# Designing a minibinder for a phage BON domain-containing protein

The target is a BON domain-containing protein from an uncultured Caudovirales phage.

Target sequence: MLAKRYALINADGVVVNCIVGALTPQQEQMILAAENSINGATQILGVEADTAMWIGGSYTDGAFIAPPAPEPLPEPLPEVITEPEI

Starting binder: SLFKDLEIVSVERETYIEDGIEVTEVLVETKSGLEILLEAEKEKNGYYLRIIAKNYLVKEPKRNMDIGIEGDFTEKVAVNYAKAFIKYIKENQ

The two are predicted to dock like this:
Amino acid sequence: MLAKRYALINADGVVVNCIVGALTPQQEQMILAAENSINGATQILGVEADTAMWIGGSYTDGAFIAPPAPEPLPEPLPEVITEPEI
Amino acid sequence: SLFKDLEIVSVERETYIEDGIEVTEVLVETKSGLEILLEAEKEKNGYYLRIIAKNYLVKEPKRNMDIGIEGDFTEKVAVNYAKAFIKYIKENQ
Repeated sequence: MLAKRYALINADGVVVNCIVGALTPQQEQMILAAENSINGATQILGVEADTAMWIGGSYTDGAFIAPPAPEPLPEPLPEVITEPEI
Repeated sequence: SLFKDLEIVSVERETYIEDGIEVTEVLVETKSGLEILLEAEKEKNGYYLRIIAKNYLVKEPKRNMDIGIEGDFTEKVAVNYAKAFIKYIKENQ
């Protein structure tokens, strides 16, 4: 059995973990039970090795959606001191 | 029976370096004496976890598990995987 990637998805459709392994269906359910107790996962989904998924992203309508990029913290803008050049 | 009282009464943790790889072992023991060893080899973004029933022969094909997991191997993770594994092997006696 070839190793696969698995997404652990909570009730809100958030990907809460990623597992790599060669799992039987019974082992998938064992892992889901552990992850449910750890992080609230309600679904385990096998995916192809090259499928993009992200912890913190979403799984909606059969598709993985990347989490929003973190916004850079606004730096306090320095007060612009306009001095005449010379 | 090793499955008569599954209350966890001991969790022993040890971390060491072997061949440049950080290894954490957690031994979980139940009140009736079932021993589950969880062995985690640290990786860049996670760990490889091996789960073994030390004093109970698990029937094939579900004898041991080797999986790669993202995140950190904590005591909470170890205990919850031990509980899930105990249920799994009990159901497949």

Every structure and effect here is computed, with each verdict coming from a model's assessment of the predicted interface and none from an experiment.

## The binder's helix and the loop before it

We begin with Y81V, which is predicted to bind far worse than the starting design. The tyrosine, on the binder's helix, lies against target I31, A34, E35 and I38 and hydrogen-bonds to E35. With valine, the model cannot place the binder reliably. Presumably this short side chain neither covers that largely hydrophobic patch nor offers the glutamate a partner.

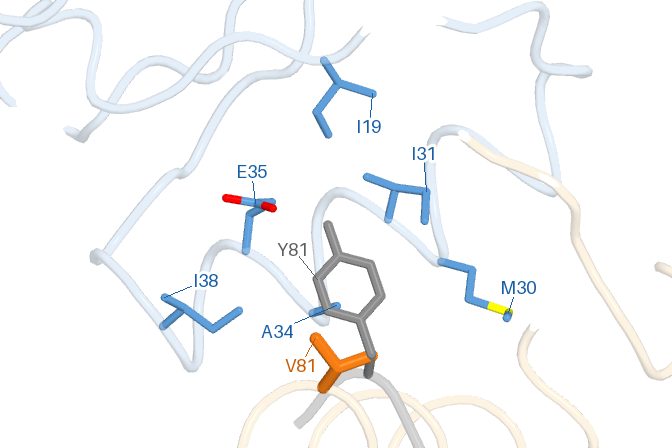
Y81V beside target I31, A34, E35 and I38, with the old side chain in gray, the new one in orange and target residues in blue. Here and below, any dashes link polar atoms that lie close in one sampled model; the description keeps to bonds found in a majority of the models.

G71N brings a predicted gain and becomes the parent sequence. The loop glycine has no lasting contact, whereas asparagine rests against target I55. Next door, binder E70 leaves I55 and forms a salt bridge with target R5, so part of the benefit may come through the neighbor.

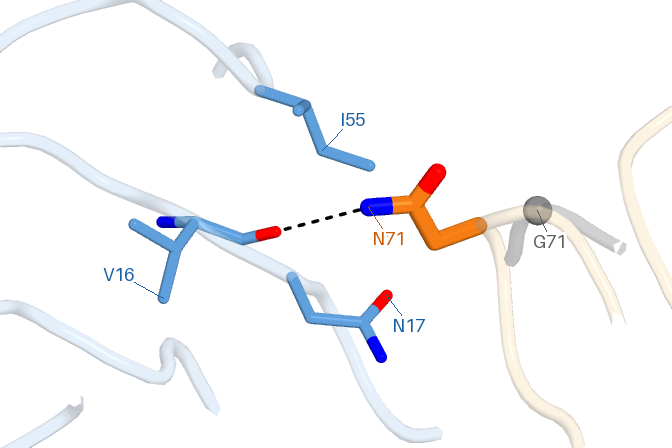
G71N with target V16, N17 and I55.

The variant I51M/N71L/N80V is predicted to bind worse. Binder M51 meets target M30 more fully, and V80 trades target S37 for A34 while keeping I38, but L71 lets go of I55. The binder shifts, and its E70 loses both the salt bridge and a backbone hydrogen bond to target C18. The added hydrophobic contact apparently fails to compensate, though we cannot single out one mutation.

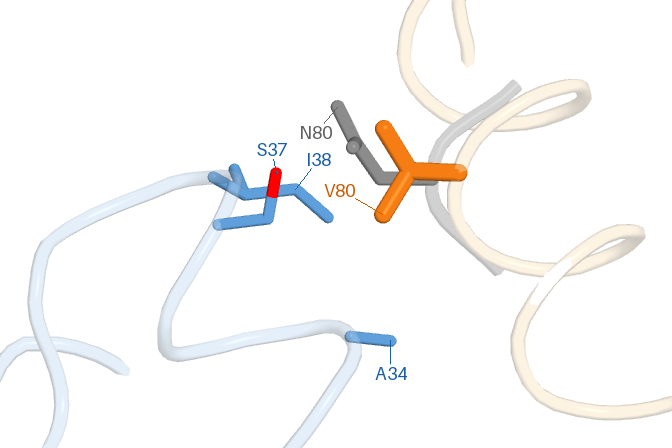
N80V with target A34, S37 and I38.

With A84I we get a large predicted loss. The alanine sits against target M30 and A34, and isoleucine also reaches A33. Binder N80 gains a hydrogen bond to the backbone of target A34 but leaves S37, while binder K76 loses its hold on target I38. The likely lesson is that a small residue here lets the two helices lie close together.

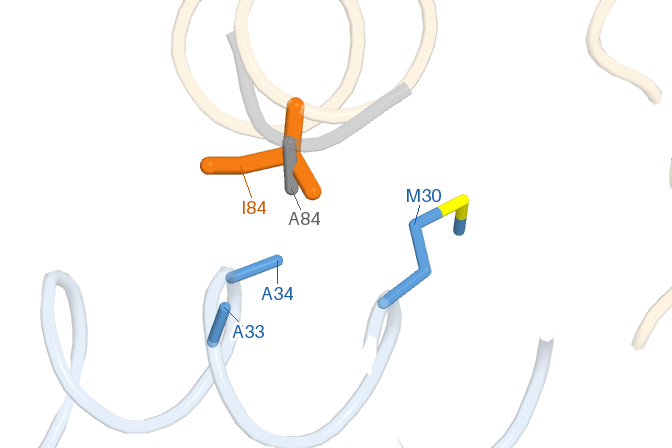
A84I with target M30, A33 and A34.

## The pairing strand and its surroundings

G68Y/I69L/N80L is predicted to bind worse than the parent sequence. On the binder's strand, Y68 touches target V20 but lacks the glycine's backbone hydrogen bond to it. L69 gives up target I19 and only grazes N17 and E35. L80 keeps the asparagine's partners, yet binder K76 again loses target I38. Weaker strand pairing is one plausible cause.

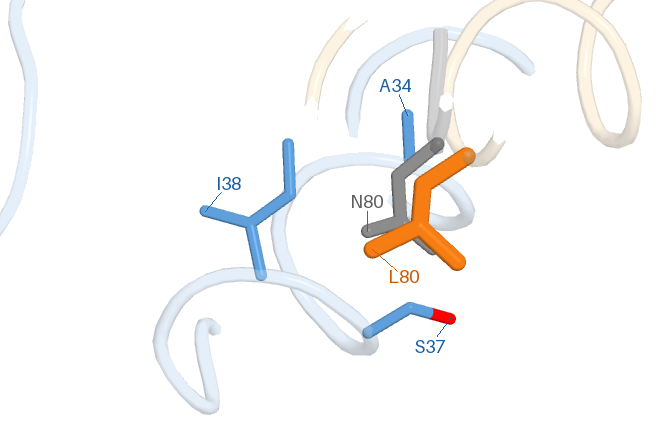
N80L with target A34, S37 and I38.

For M65L/E70F/F85Y, predicted binding is essentially unchanged, and the parent sequence stays. L65 keeps target Q27 and M30 but loses I31, and Y85 only brushes M30. F70 cannot form the salt bridge, but it preserves the backbone bond to target C18 and adds contact with V20, which may offset the missing charge.

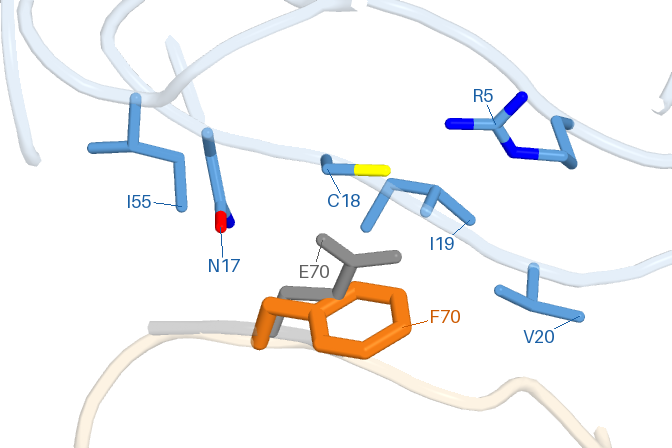
E70F with target R5, C18 and V20.

Next, I51A/V77L/Y81W gives a large predicted loss, with no dependable pose. In the parent sequence, I51 skims target M30, V77 rests on target I38, and Y81 spans the target helix. Tryptophan is aromatic but bulkier than tyrosine and lacks its hydroxyl. That could spoil the fit, although the other mutations may contribute.

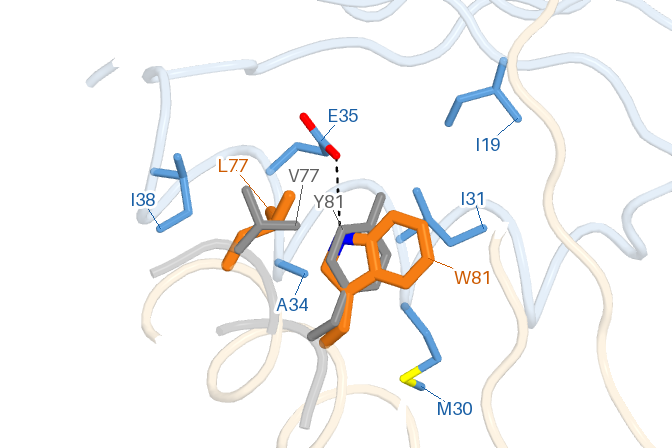
Y81W and V77L with target I31, A34, E35 and I38.

I51L/D66E/E91D is predicted to bind better, and all three mutations join G71N in the parent sequence. Leucine skims target M30 just as isoleucine does, and neither acidic position holds a steady contact before or after. The contacts do not explain this gain.

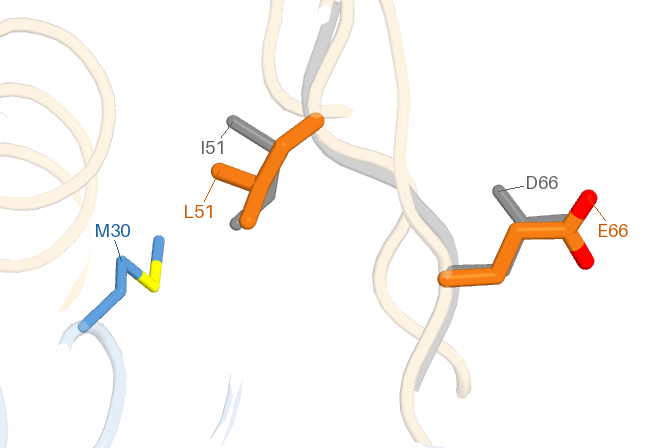
I51L and D66E with target M30.

## The loop facing target R5 and C18

E70Q alone produces a predicted loss. Glutamine still touches target C18, but the salt bridge to R5 and the backbone bond to C18 both disappear. Since the two side chains are nearly the same shape, charge probably matters, and glutamine lacks the broad hydrophobic surface that phenylalanine can offer in exchange.

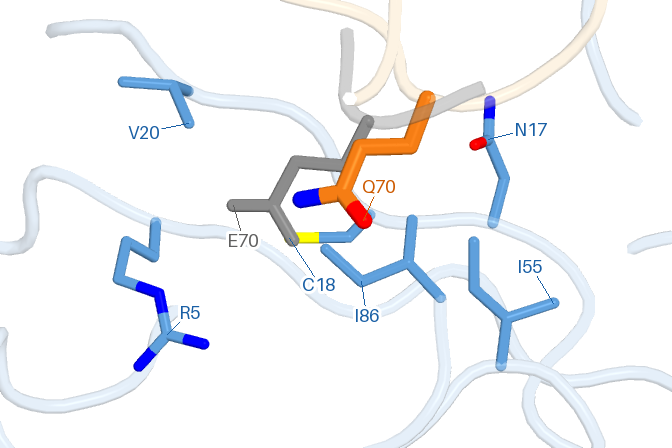
E70Q with target R5, N17 and C18.

The combination Y56E/N64E/E70Q is also predicted to bind worse. Binder positions 56 and 64 have no steady target contact in either form. This time Q70 keeps the backbone bond to target C18, so the missing salt bridge is what the two glutamine variants have in common.

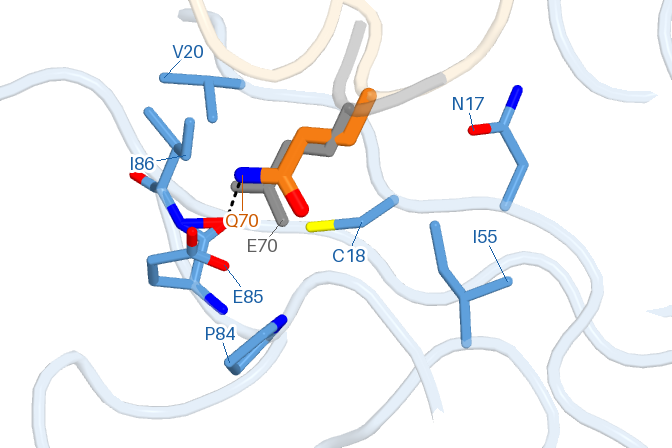
E70Q with target N17, C18 and V20.

A large predicted loss follows from E70L/Y81Q/A84E, and the model finds no convincing placement. Leucine removes the charge facing target R5, glutamine replaces the ring lying along the target helix, and glutamate puts bulk and charge against target M30 and A34. Any of these could be costly.

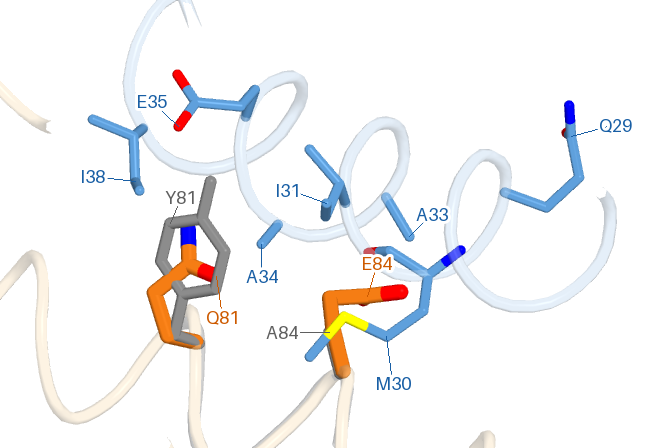
Y81Q and A84E, with the variant laid onto the earlier design's pose, beside target M30, A34, E35 and I38.

E70L/F85M/Y88E is predicted to bind far worse, again without a reliable pose. Besides removing the glutamate at 70, it replaces F85, which grazes target M30, and Y88, which covers target Q26, Q27 and M30. A charged side chain seems a poor substitute for that tyrosine ring, but its effect is not isolated.

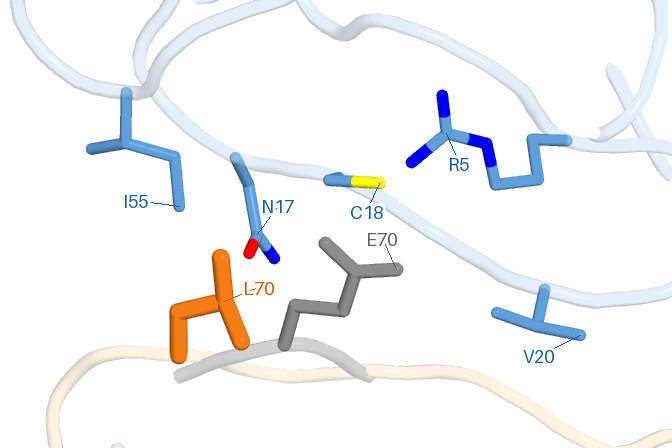
E70L with target R5, C18 and V20.

E70N/N71L/Y81L likewise gives a large predicted loss. N70 trades target R5 and C18 for contact with I55 and a hydrogen bond to N17 involving the backbone. In the current parent sequence, N71 hydrogen-bonds to target N17, whereas L71 merely rests on N17 and I38. L81 retains only target A34, and binder K76 loses target I38. Both the loop and the helix appear less well anchored.

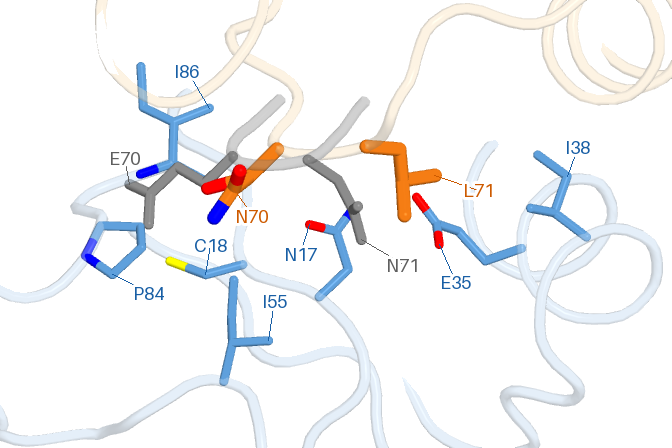
E70N and N71L, with the old binder laid onto the new pose, beside target N17, C18, I38 and I55.

## Around target M30

The single mutation M65R is predicted to bind far worse. The binder's methionine nestles against target Q27, M30 and I31, and with arginine no trustworthy pose emerges. Given that leucine is tolerated in an earlier combination, this spot probably suits a hydrophobic side chain and resists burying a charge.

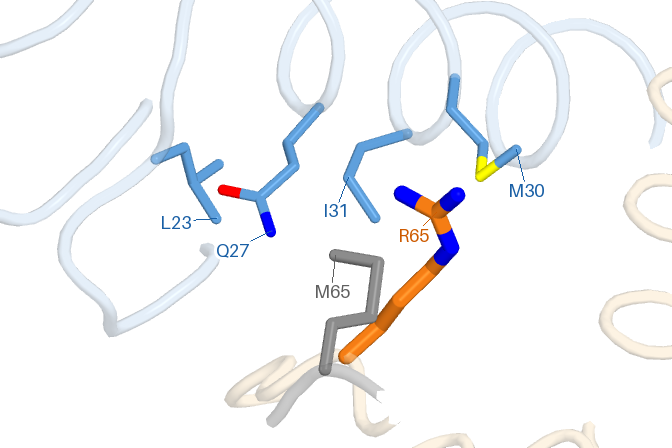
M65R with target Q27, M30 and I31.

For N71D/Y81M/Y88W, the predicted loss is large and the binder's position uncertain. Aspartate changes the hydrogen-bonding partner of target N17, methionine cannot reproduce the tyrosine's bond to target E35, and tryptophan enlarges the ring over target Q26, Q27 and M30. Altering position 81 may be enough, but this variant cannot establish that.

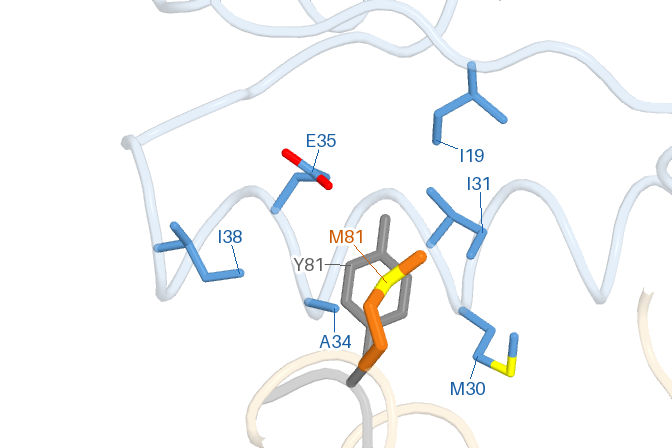
Y81M with target I31, A34, E35 and I38.

F85H, too, is predicted to bind far worse. Histidine makes more contact with target M30 than phenylalanine does, yet the binder shifts. Its M65 loses target Q27, and its E70 loses the bonds to target R5 and C18. Perhaps the larger, less polar ring helps hold the binder's helix and sheet in position.

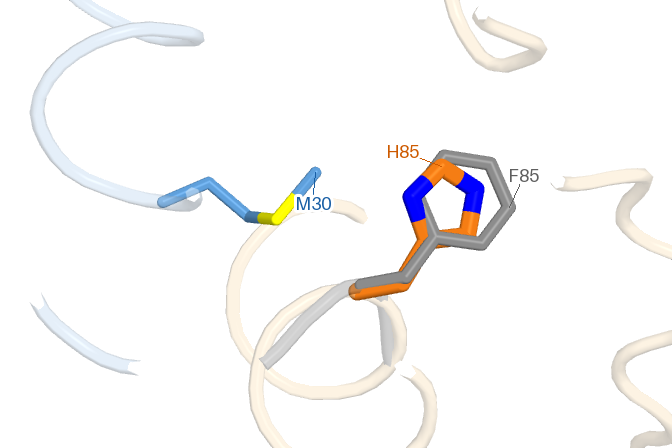
F85H with target M30.

## The resulting interface

The best design carries I51L/D66E/G71N/E91D. It is predicted to bind far better than the starting design, with a confidently modelled interface.

Final binder: SLFKDLEIVSVERETYIEDGIEVTEVLVETKSGLEILLEAEKEKNGYYLRLIAKNYLVKEPKRNMEIGIENDFTEKVAVNYAKAFIKYIKDNQ

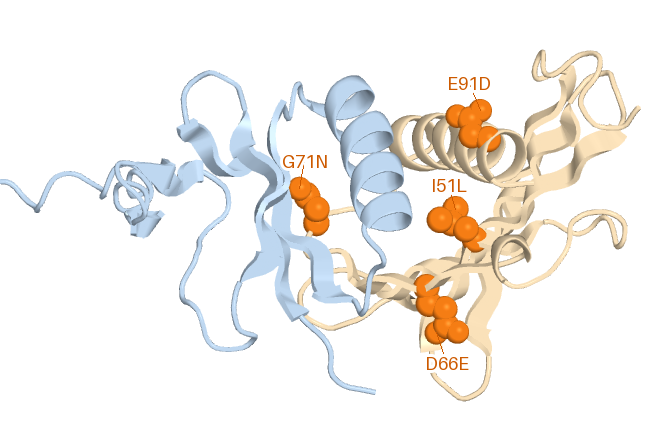
The whole final complex, with the target in pale blue, the binder in pale orange and side chains that differ from the start as orange spheres.

So what does this target want? Along its helix, the predictions favor hydrophobic cover from binder M65, I67, V77, Y81 and Y88, with K76 and N80 meeting the end near target I38. Tyrosine is favored at 81, where it combines packing with a hydrogen bond to target E35. Every variant replacing it fares far worse, though only valine is tested alone. Position 84 appears to need a small side chain, and 85 a large ring such as phenylalanine.

Along the target's strand, the predictions favor backbone pairing from binder G68 and E70 to target V20 and C18, with binder I67 and I69 against target I19. Glutamate at 70 supplies the salt bridge to target R5, although phenylalanine is tolerated in one combination, and asparagine at 71 hydrogen-bonds to target N17.

The predictions argue against arginine at 65, glutamine at 70, extra bulk at 84 and histidine at 85. They also suggest that a new local contact is a poor bargain when it loosens the rest of the interface.